# Editing a minibinder against an anti-sigma factor antagonist

A histidine in a loop marked one edge of the binding site on the target, an anti-sigma factor antagonist from Chlorobiaceae. Beside it lay a largely nonpolar, mostly helical surface with charged residues at its margins.

Target sequence: MIISENTFNNITVIALQGTLDARNAPQLKQFNSAGAAANSIVINLSEVDFLDSSGLGAIVSITRLKRSQGGDVILACMNDKVRNVFEITHVYKLFDIYDDVEAATLNAEKKQTSL

Starting minibinder, 72 residues: SPEWEKYIRTPEDARNFRRRVRLIARLVGLSDEEILESFRRRAPSLDLRFIVRLIIGLAEDPDVVALFEEAQ

The two are predicted to dock like this:
Amino acid sequence: MIISENTFNNITVIALQGTLDARNAPQLKQFNSAGAAANSIVINLSEVDFLDSSGLGAIVSITRLKRSQGGDVILACMNDKVRNVFEITHVYKLFDIYDDVEAATLNAEKKQTSL
Amino acid sequence: SPEWEKYIRTPEDARNFRRRVRLIARLVGLSDEEILESFRRRAPSLDLRFIVRLIIGLAEDPDVVALFEEAQ
């Protein structure tokens, strides 16, 4: 799995590529995408072709950390396979989800305002 | 018998599966049976074995459990 980091609209965007499962979920959980800052981030899932419970757990783990710091994690660009995993587990109800990165970054910006 | 049972390997898996179904049902305001029906509806696009293992795995993940409990 490849993890890359960019900035769009002053928001950190983490792009994931490949399979997110038990073998590489620890890589994502240990990724320090925004340091200890209370910033909201976007995870771009457009290049994720498989996701299981370990991968879902890694995304949730990062989200709990970000929310404890006053930020959030917004998800972007799921394909149909990944969307089905989020829907059947009902995990989608825990996130804001967008079809494109720009919309997700605008939402992430709004979530950074409250302390 | 319910078709999920052949993919449940241990009594602990059975408890975890039931616990997770209950957690989801509470979150969305549906009965346990309505949640189980939703899994059946999605089985054509996802393997039923994969669905069962997915649900059990999330029940064992303390971060997932905690985030669901922190939500409404």

Binder helix 2 lay against that histidine, target His90, and helix 3 covered target Ile88. Helix 4 met target Asp52, Ser53, Val85 and Thr89, while helix 5 reached target Val60, Arg64 and Leu94.

All structures and outcomes came from comparing computer predictions, and none was measured. Each mutant was made from the baseline, the best design up to that point, and its edits were carried forward only if the modelled interface improved.

## Phe50Leu + Glu70Ser

Binder Phe50 in helix 4 had touched target Phe50, Asp52 and Val85, and binder Glu70 in helix 5 had formed a salt bridge with target Arg64. With leucine and serine substituted, the modelled interface deteriorated. Neither held a steady contact, probably because both were too short to reach the former partners.

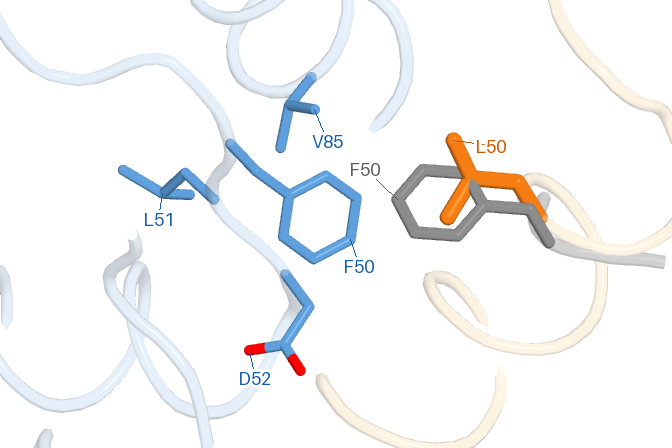
Phe50Leu beside target Phe50, Asp52 and Val85, with the old side chain gray, the new one orange and target residues blue. Here and below, any dashes link polar atoms that lie close in one sampled model; the discussion ignores those that don't recur across predictions.

## Leu54Trp + Asp63Leu + Ala71Leu

Binder Leu54 in helix 4 had sat among target Asp52, Ser53, Val85 and Thr89. In helix 5, Asp63 had bonded to target Ser61 and Arg64, and Ala71 had grazed target Leu94. The modelled interface deteriorated sharply, leaving no reliable placement for the binder. Crowding by tryptophan and loss of the aspartate's polar bonds were both plausible causes.

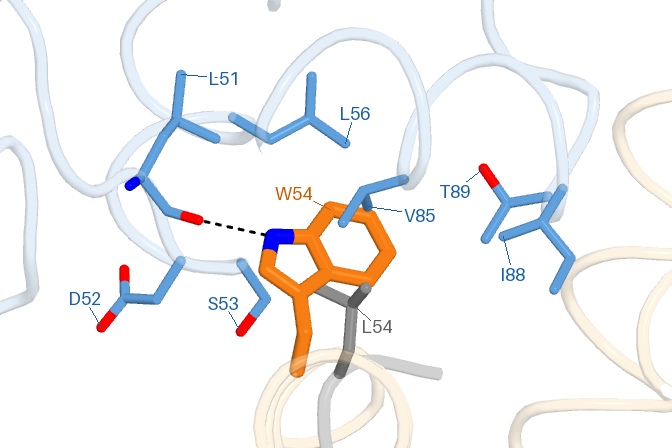
Leu54Trp among target Asp52, Ser53, Val85 and Thr89.

## Arg42Asn + Leu67Arg

Binder Arg42 in helix 3 had engaged target Asn84, Glu87 and Ile88, while Leu67 in helix 5 had rested on target Val60, Arg64 and Leu94. The modelled interface was essentially unchanged. Asparagine retained only target Ile88. The new arginine preserved leucine's contacts, presumably through its hydrocarbon stem, but lay against the like-charged target Arg67.

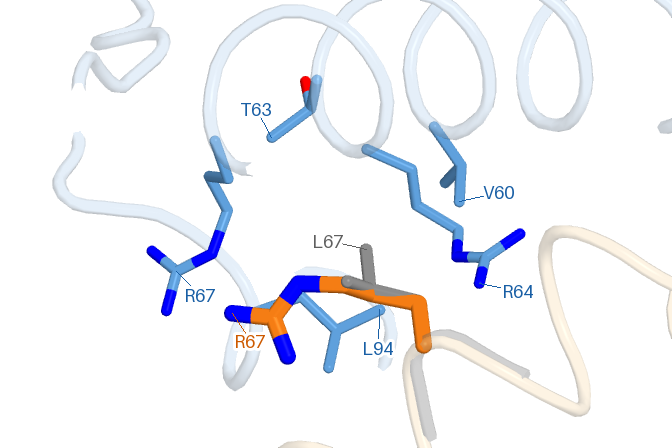
Leu67Arg near target Val60, Arg64, Arg67 and Leu94.

## Gly57Tyr + Phe68Gly

Binder Gly57 in helix 4 had scarcely reached target Ser53, whereas Phe68 in helix 5 had covered target His90, Val91 and Leu94. These edits made the modelled interface much worse, and no dependable complex emerged. Tyrosine may have lacked room, and glycine may have left a cavity and loosened helix 5.

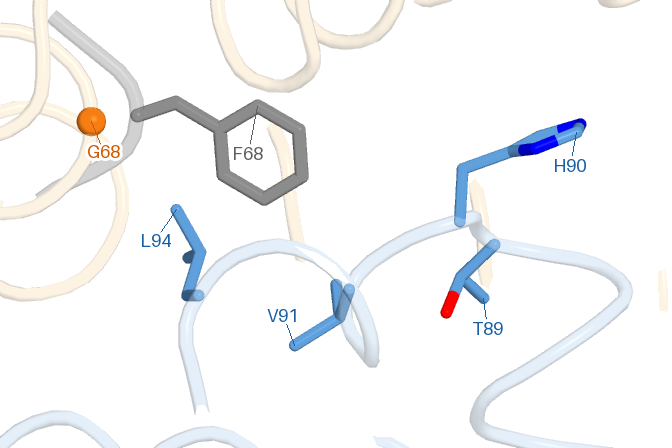
Phe68Gly beside target His90, Val91 and Leu94.

## Leu27Tyr + Leu67Glu

Binder Leu27 in helix 2 had touched target Lys93, and binder Leu67 had met target Val60, Arg64 and Leu94. The modelled interface held level. Both replacements kept those contacts, and glutamate added salt bridges to target Arg64 and Arg67. The cost of placing a charge beside nonpolar residues may have offset that pairing.

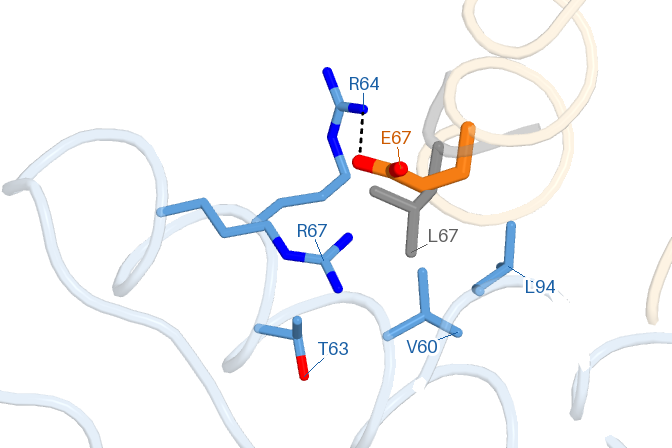
Leu67Glu with target Val60, Arg64, Arg67 and Leu94.

## Ala66Leu + Phe68Leu

In binder helix 5, Ala66 had leaned on target Arg64, and Phe68 on target His90, Val91 and Leu94. Leucine at both positions left the modelled interface about the same. Position 66 kept its partner and position 68 touched only target Leu94, suggesting that the ring was dispensable in this combination.

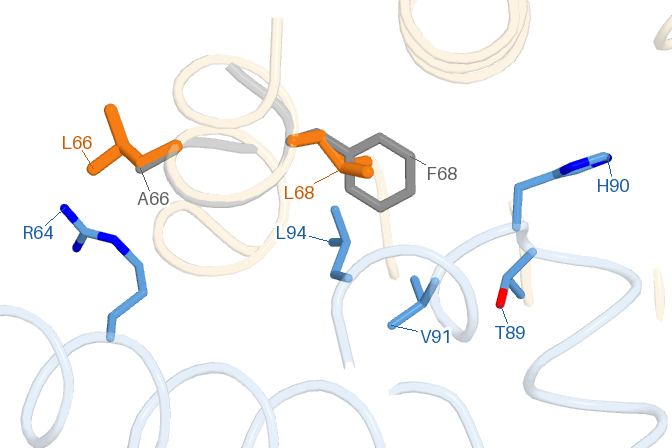
Phe68Leu and Ala66Leu near target Arg64, His90, Val91 and Leu94.

## Arg42Leu + Leu58Pro

Binder Arg42 had bonded to target Asn84 and Glu87, and Leu58 in helix 4 had nestled against target Ser53, Leu56 and Thr89. A large deterioration of the modelled interface followed, with the binder's position uncertain. Proline was the likelier cause, since it disrupts helical hydrogen bonding and the arginine had already been replaced without net loss.

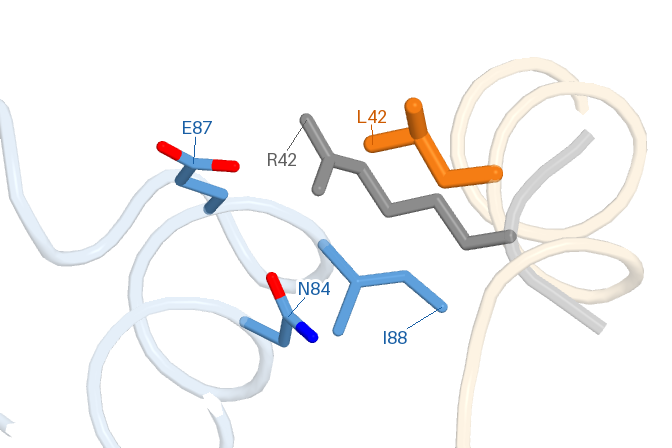
Arg42Leu beside target Asn84, Glu87 and Ile88.

## Phe39Gly + Phe50Met + Phe68Asp

Binder Phe39 in helix 3 had covered target Ile88, while the binder's rings at 50 and 68 had met the patches around target Val85 and Leu94, respectively. The modelled interface deteriorated severely, and no trustworthy arrangement was predicted. Removing these rings together probably stripped nonpolar packing from several helices.

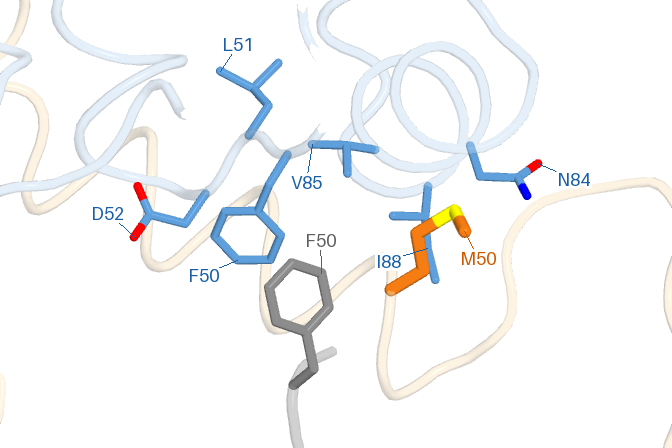
Phe50Met, with the mutant laid onto the earlier design's pose, near target Phe50, Asp52 and Val85.

## Ser38Glu + Leu67Phe

Binder Ser38 in helix 3 had only brushed target His90, and binder Leu67 had lain on target Val60, Arg64 and Leu94. The modelled interface improved, and this mutant became the baseline. The longer glutamate hydrogen-bonded to target His90, while phenylalanine kept leucine's partners and added target Thr63, Arg67 and Phe95. Greater reach at either position could have explained the gain.

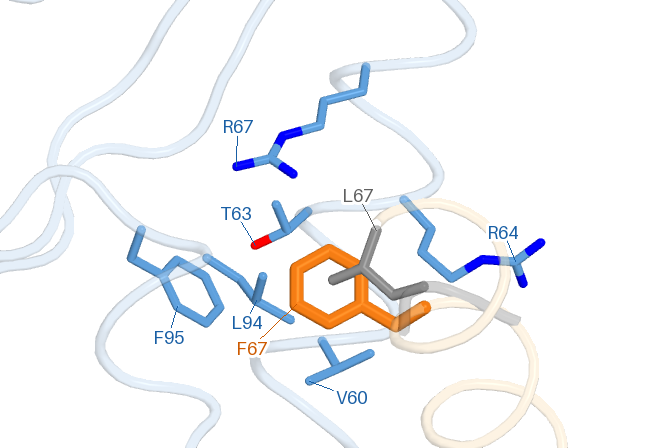
Leu67Phe among target Val60, Thr63, Arg64, Arg67, Leu94 and Phe95.

## Phe50Met + Phe68Tyr

Binder Phe50 had contacted target Phe50, Asp52 and Val85, and binder Phe68 had touched target Val91 and Leu94. Here the modelled interface deteriorated. Methionine retained only target Phe50, perhaps because a flexible chain covered the patch less well than a ring. Tyrosine hydrogen-bonded to the backbone of target Thr89 but lost target Leu94.

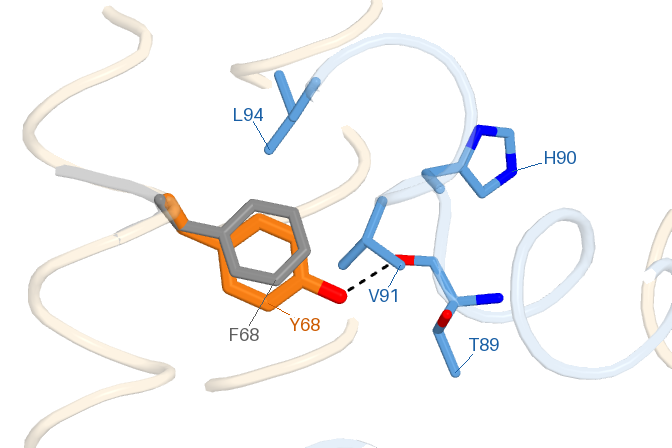
Phe68Tyr beside target Thr89, Val91 and Leu94.

## Ile24Val + Phe39Leu + Ile51Met

Binder Ile24 in helix 2 had touched target His90, and binder Phe39 and Ile51 had shared target Ile88. The modelled interface worsened. Valine lost steady contact, although leucine and methionine still met target Ile88. Elsewhere, binder Leu46 left target Ile88 and binder Asp63 lost its hydrogen bond to target Ser61, so small losses may have accumulated.

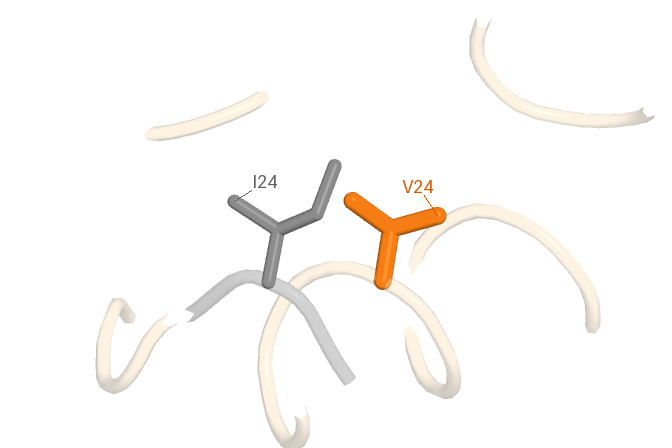
Ile24Val, with the old binder laid onto the new pose and no target residue near enough to draw.

## Phe50Ile + Phe67Leu

Binder Phe50 had spanned target Phe50, Asp52 and Val85, and binder Phe67 had covered the patch between target Val60 and Phe95. With both rings replaced, the modelled interface deteriorated. Isoleucine reached only target Phe50, and leucine gave up target Thr63, Arg67 and Phe95, consistent with both sites preferring a broad side chain.

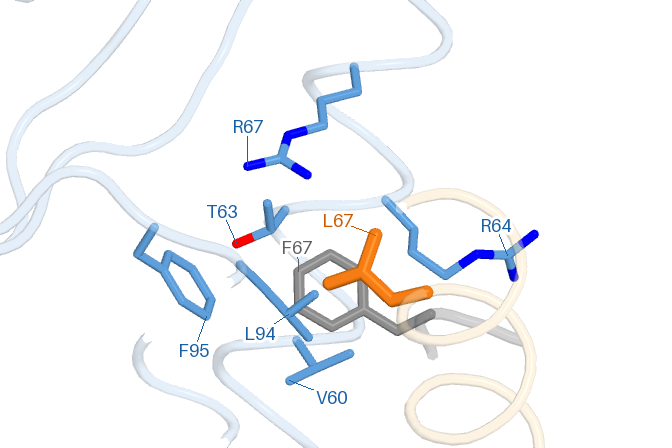
Phe67Leu near target Val60, Thr63, Arg67 and Phe95.

## Glu38Leu + Phe39Tyr

In binder helix 3, Glu38 had hydrogen-bonded to target His90, and Phe39 had rested on target Ile88. The modelled interface deteriorated in this mutant. Each new side chain merely skimmed its partner. Leucine could not make the hydrogen bond, and tyrosine's hydroxyl may have displaced the ring.

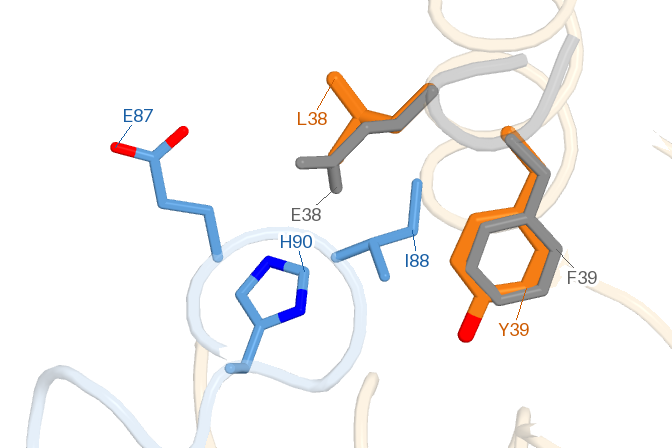
Glu38Leu and Phe39Tyr beside target Glu87, Ile88 and His90.

## Ile24Thr + Arg41Glu + Arg42Met

Binder Ile24 had touched target His90, binder Arg41 had lacked a lasting partner, and binder Arg42 had engaged target Asn84, Glu87 and Ile88. Together the edits improved the modelled interface and entered the baseline. Threonine stayed on target His90, and methionine lay against target Asn84 and Ile88 without arginine's polar bonds. Binder Arg20 gained a hydrogen bond to the backbone of target Thr89, and binder Leu46 reached target Val85. The helices may have settled more closely, but no single edit could be credited.

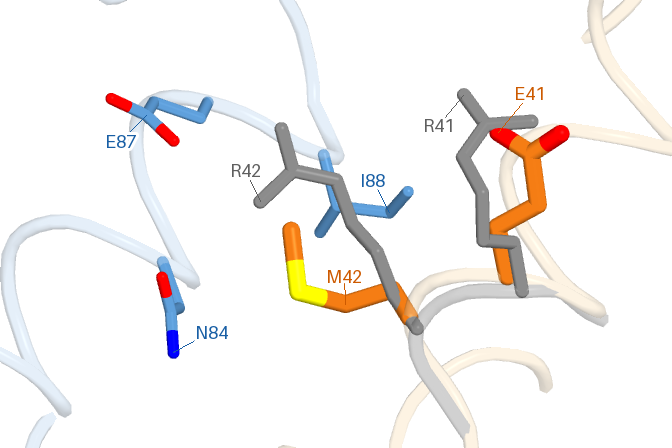
Arg42Met and Arg41Glu with target Asn84, Glu87 and Ile88.

## Val28Ala + Ile55Phe

Binder Val28 in helix 2 had contacted target His90, while Ile55 in helix 4 had made only glancing contact with target Ile88 and Thr89. The modelled interface improved, and both edits were carried forward. Phenylalanine now pressed against both residues, alanine kept its partner, and binder Leu27 gained target His90 and Lys93, although binder Arg20 lost its hydrogen bond. The ring may have filled a gap while alanine made room nearby.

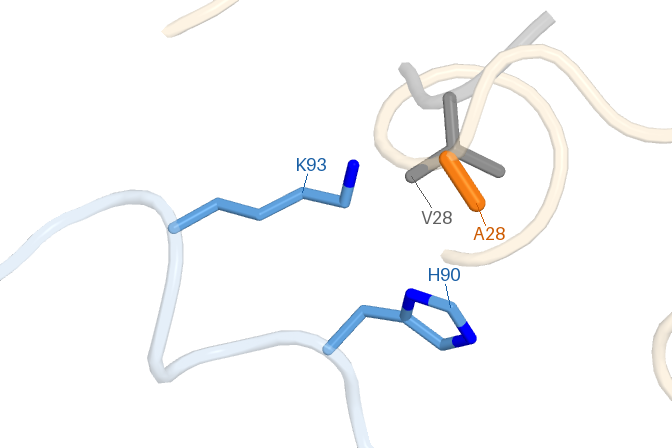
Val28Ala beside target His90 and Lys93.

## Phe39Asn + Asp63Glu

Binder Phe39 had covered target Ile88, and binder Asp63 had bonded to target Ser61 and Arg64. The pair of edits worsened the modelled interface. Asparagine still touched target Ile88, but a small polar group probably suited it less. Glutamate kept the hydrogen bond to target Ser61 but lost the salt bridge, which may also have contributed.

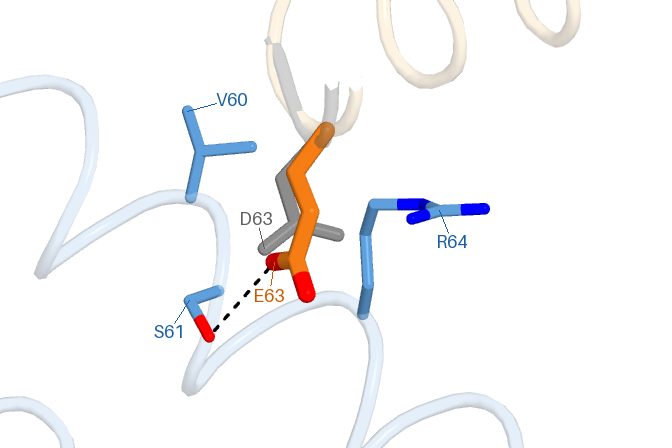
Asp63Glu near target Val60, Ser61 and Arg64.

## Ala59Gly + Phe68Tyr

Binder Ala59 in helix 4 had made no consistent contact, and binder Phe68 had met target Val91 and Leu94. The modelled interface changed little. Glycine stayed clear of the target, while tyrosine kept both contacts and hydrogen-bonded to the backbone of target Thr89 and Val91. This hinted that Phe50Met drove the earlier loss alongside Phe68Tyr, although the baselines differed.

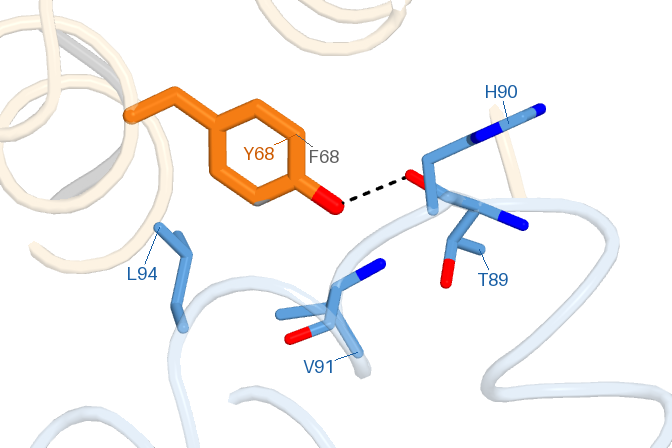
Phe68Tyr with target Thr89, His90, Val91 and Leu94.

## Glu12Arg + Thr24Ile + Phe39Leu

Binder Glu12 in helix 2 had held no steady contact, while binder Thr24 and Phe39 had touched target His90 and Ile88, respectively. The modelled interface deteriorated greatly. Arginine found no partner, the other replacements kept theirs, and isoleucine added target Thr89. Binder Leu27 lost target His90, but the contacts did not explain so large a decline.

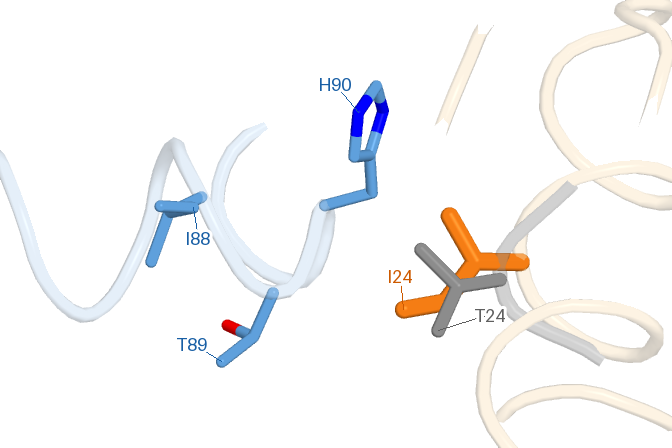
Thr24Ile beside target Ile88, Thr89 and His90.

## Phe55His + Gly57Pro + Leu58Ile

In binder helix 4, Phe55 had covered target Ile88 and Thr89, Gly57 had grazed target Ser53, and Leu58 had met target Ser53, Leu56 and Thr89. The modelled interface became far worse. Histidine added a hydrogen bond to the backbone of target Ile88 and proline rested on target Ser53, but isoleucine lost target Leu56. Helix strain from proline and poorer nonpolar packing probably outweighed the additions.

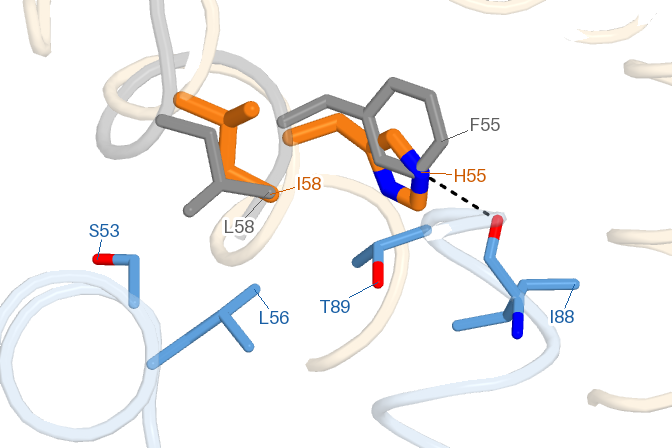
Leu58Ile and Phe55His among target Ser53, Leu56, Ile88 and Thr89.

## Ile24Thr + Val28Ala + Ser38Glu + Arg41Glu + Arg42Met + Ile55Phe + Leu67Phe

The best design carried these edits. Its modelled interface was far better than that of the starting design and was predicted with confidence.

Final sequence: SPEWEKYIRTPEDARNFRRRVRLTARLAGLSDEEILEEFREMAPSLDLRFIVRLFIGLAEDPDVVAFFEEAQ

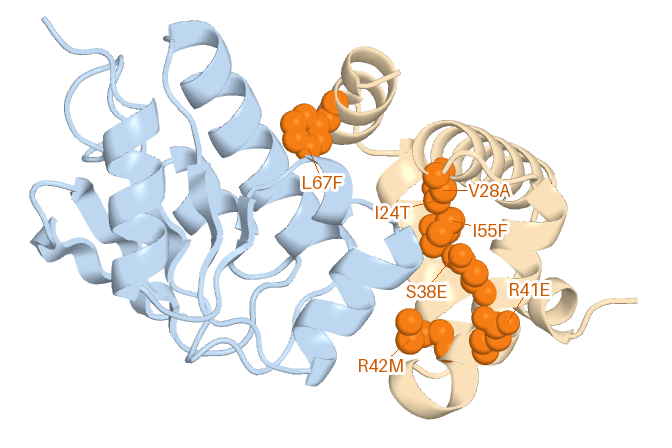
The whole final complex, with the target pale blue, the binder pale orange and side chains that differ from the start as orange spheres.

The predictions favored a nonpolar centre on the binder: Phe39 and Phe55 against target Ile88, Phe50 across target Phe50, Asp52 and Val85, and Leu54 and Leu58 over target Ser53 and Thr89. Binder Phe67 extended the cover from target Val60 to Leu94 and Phe95. At the rim, they favored acidic binder residues, with Glu38 meeting target His90, and Asp63 and Glu70 pairing with target Arg64. Compact side chains at binder positions 24 and 28 suited the best design's approach to target His90.

Binder position 42 did not need its salt bridge, and position 68 tolerated leucine or tyrosine in some combinations. Because edits always came in groups, each preference remained an inference. The predictions argued against proline in helix 4, replacing phenylalanine at binder positions 39 or 50, tryptophan at 54, and glycine or aspartate at 68. Extra hydrogen bonds or salt bridges did not reliably help, whereas every improvement came with additional nonpolar packing.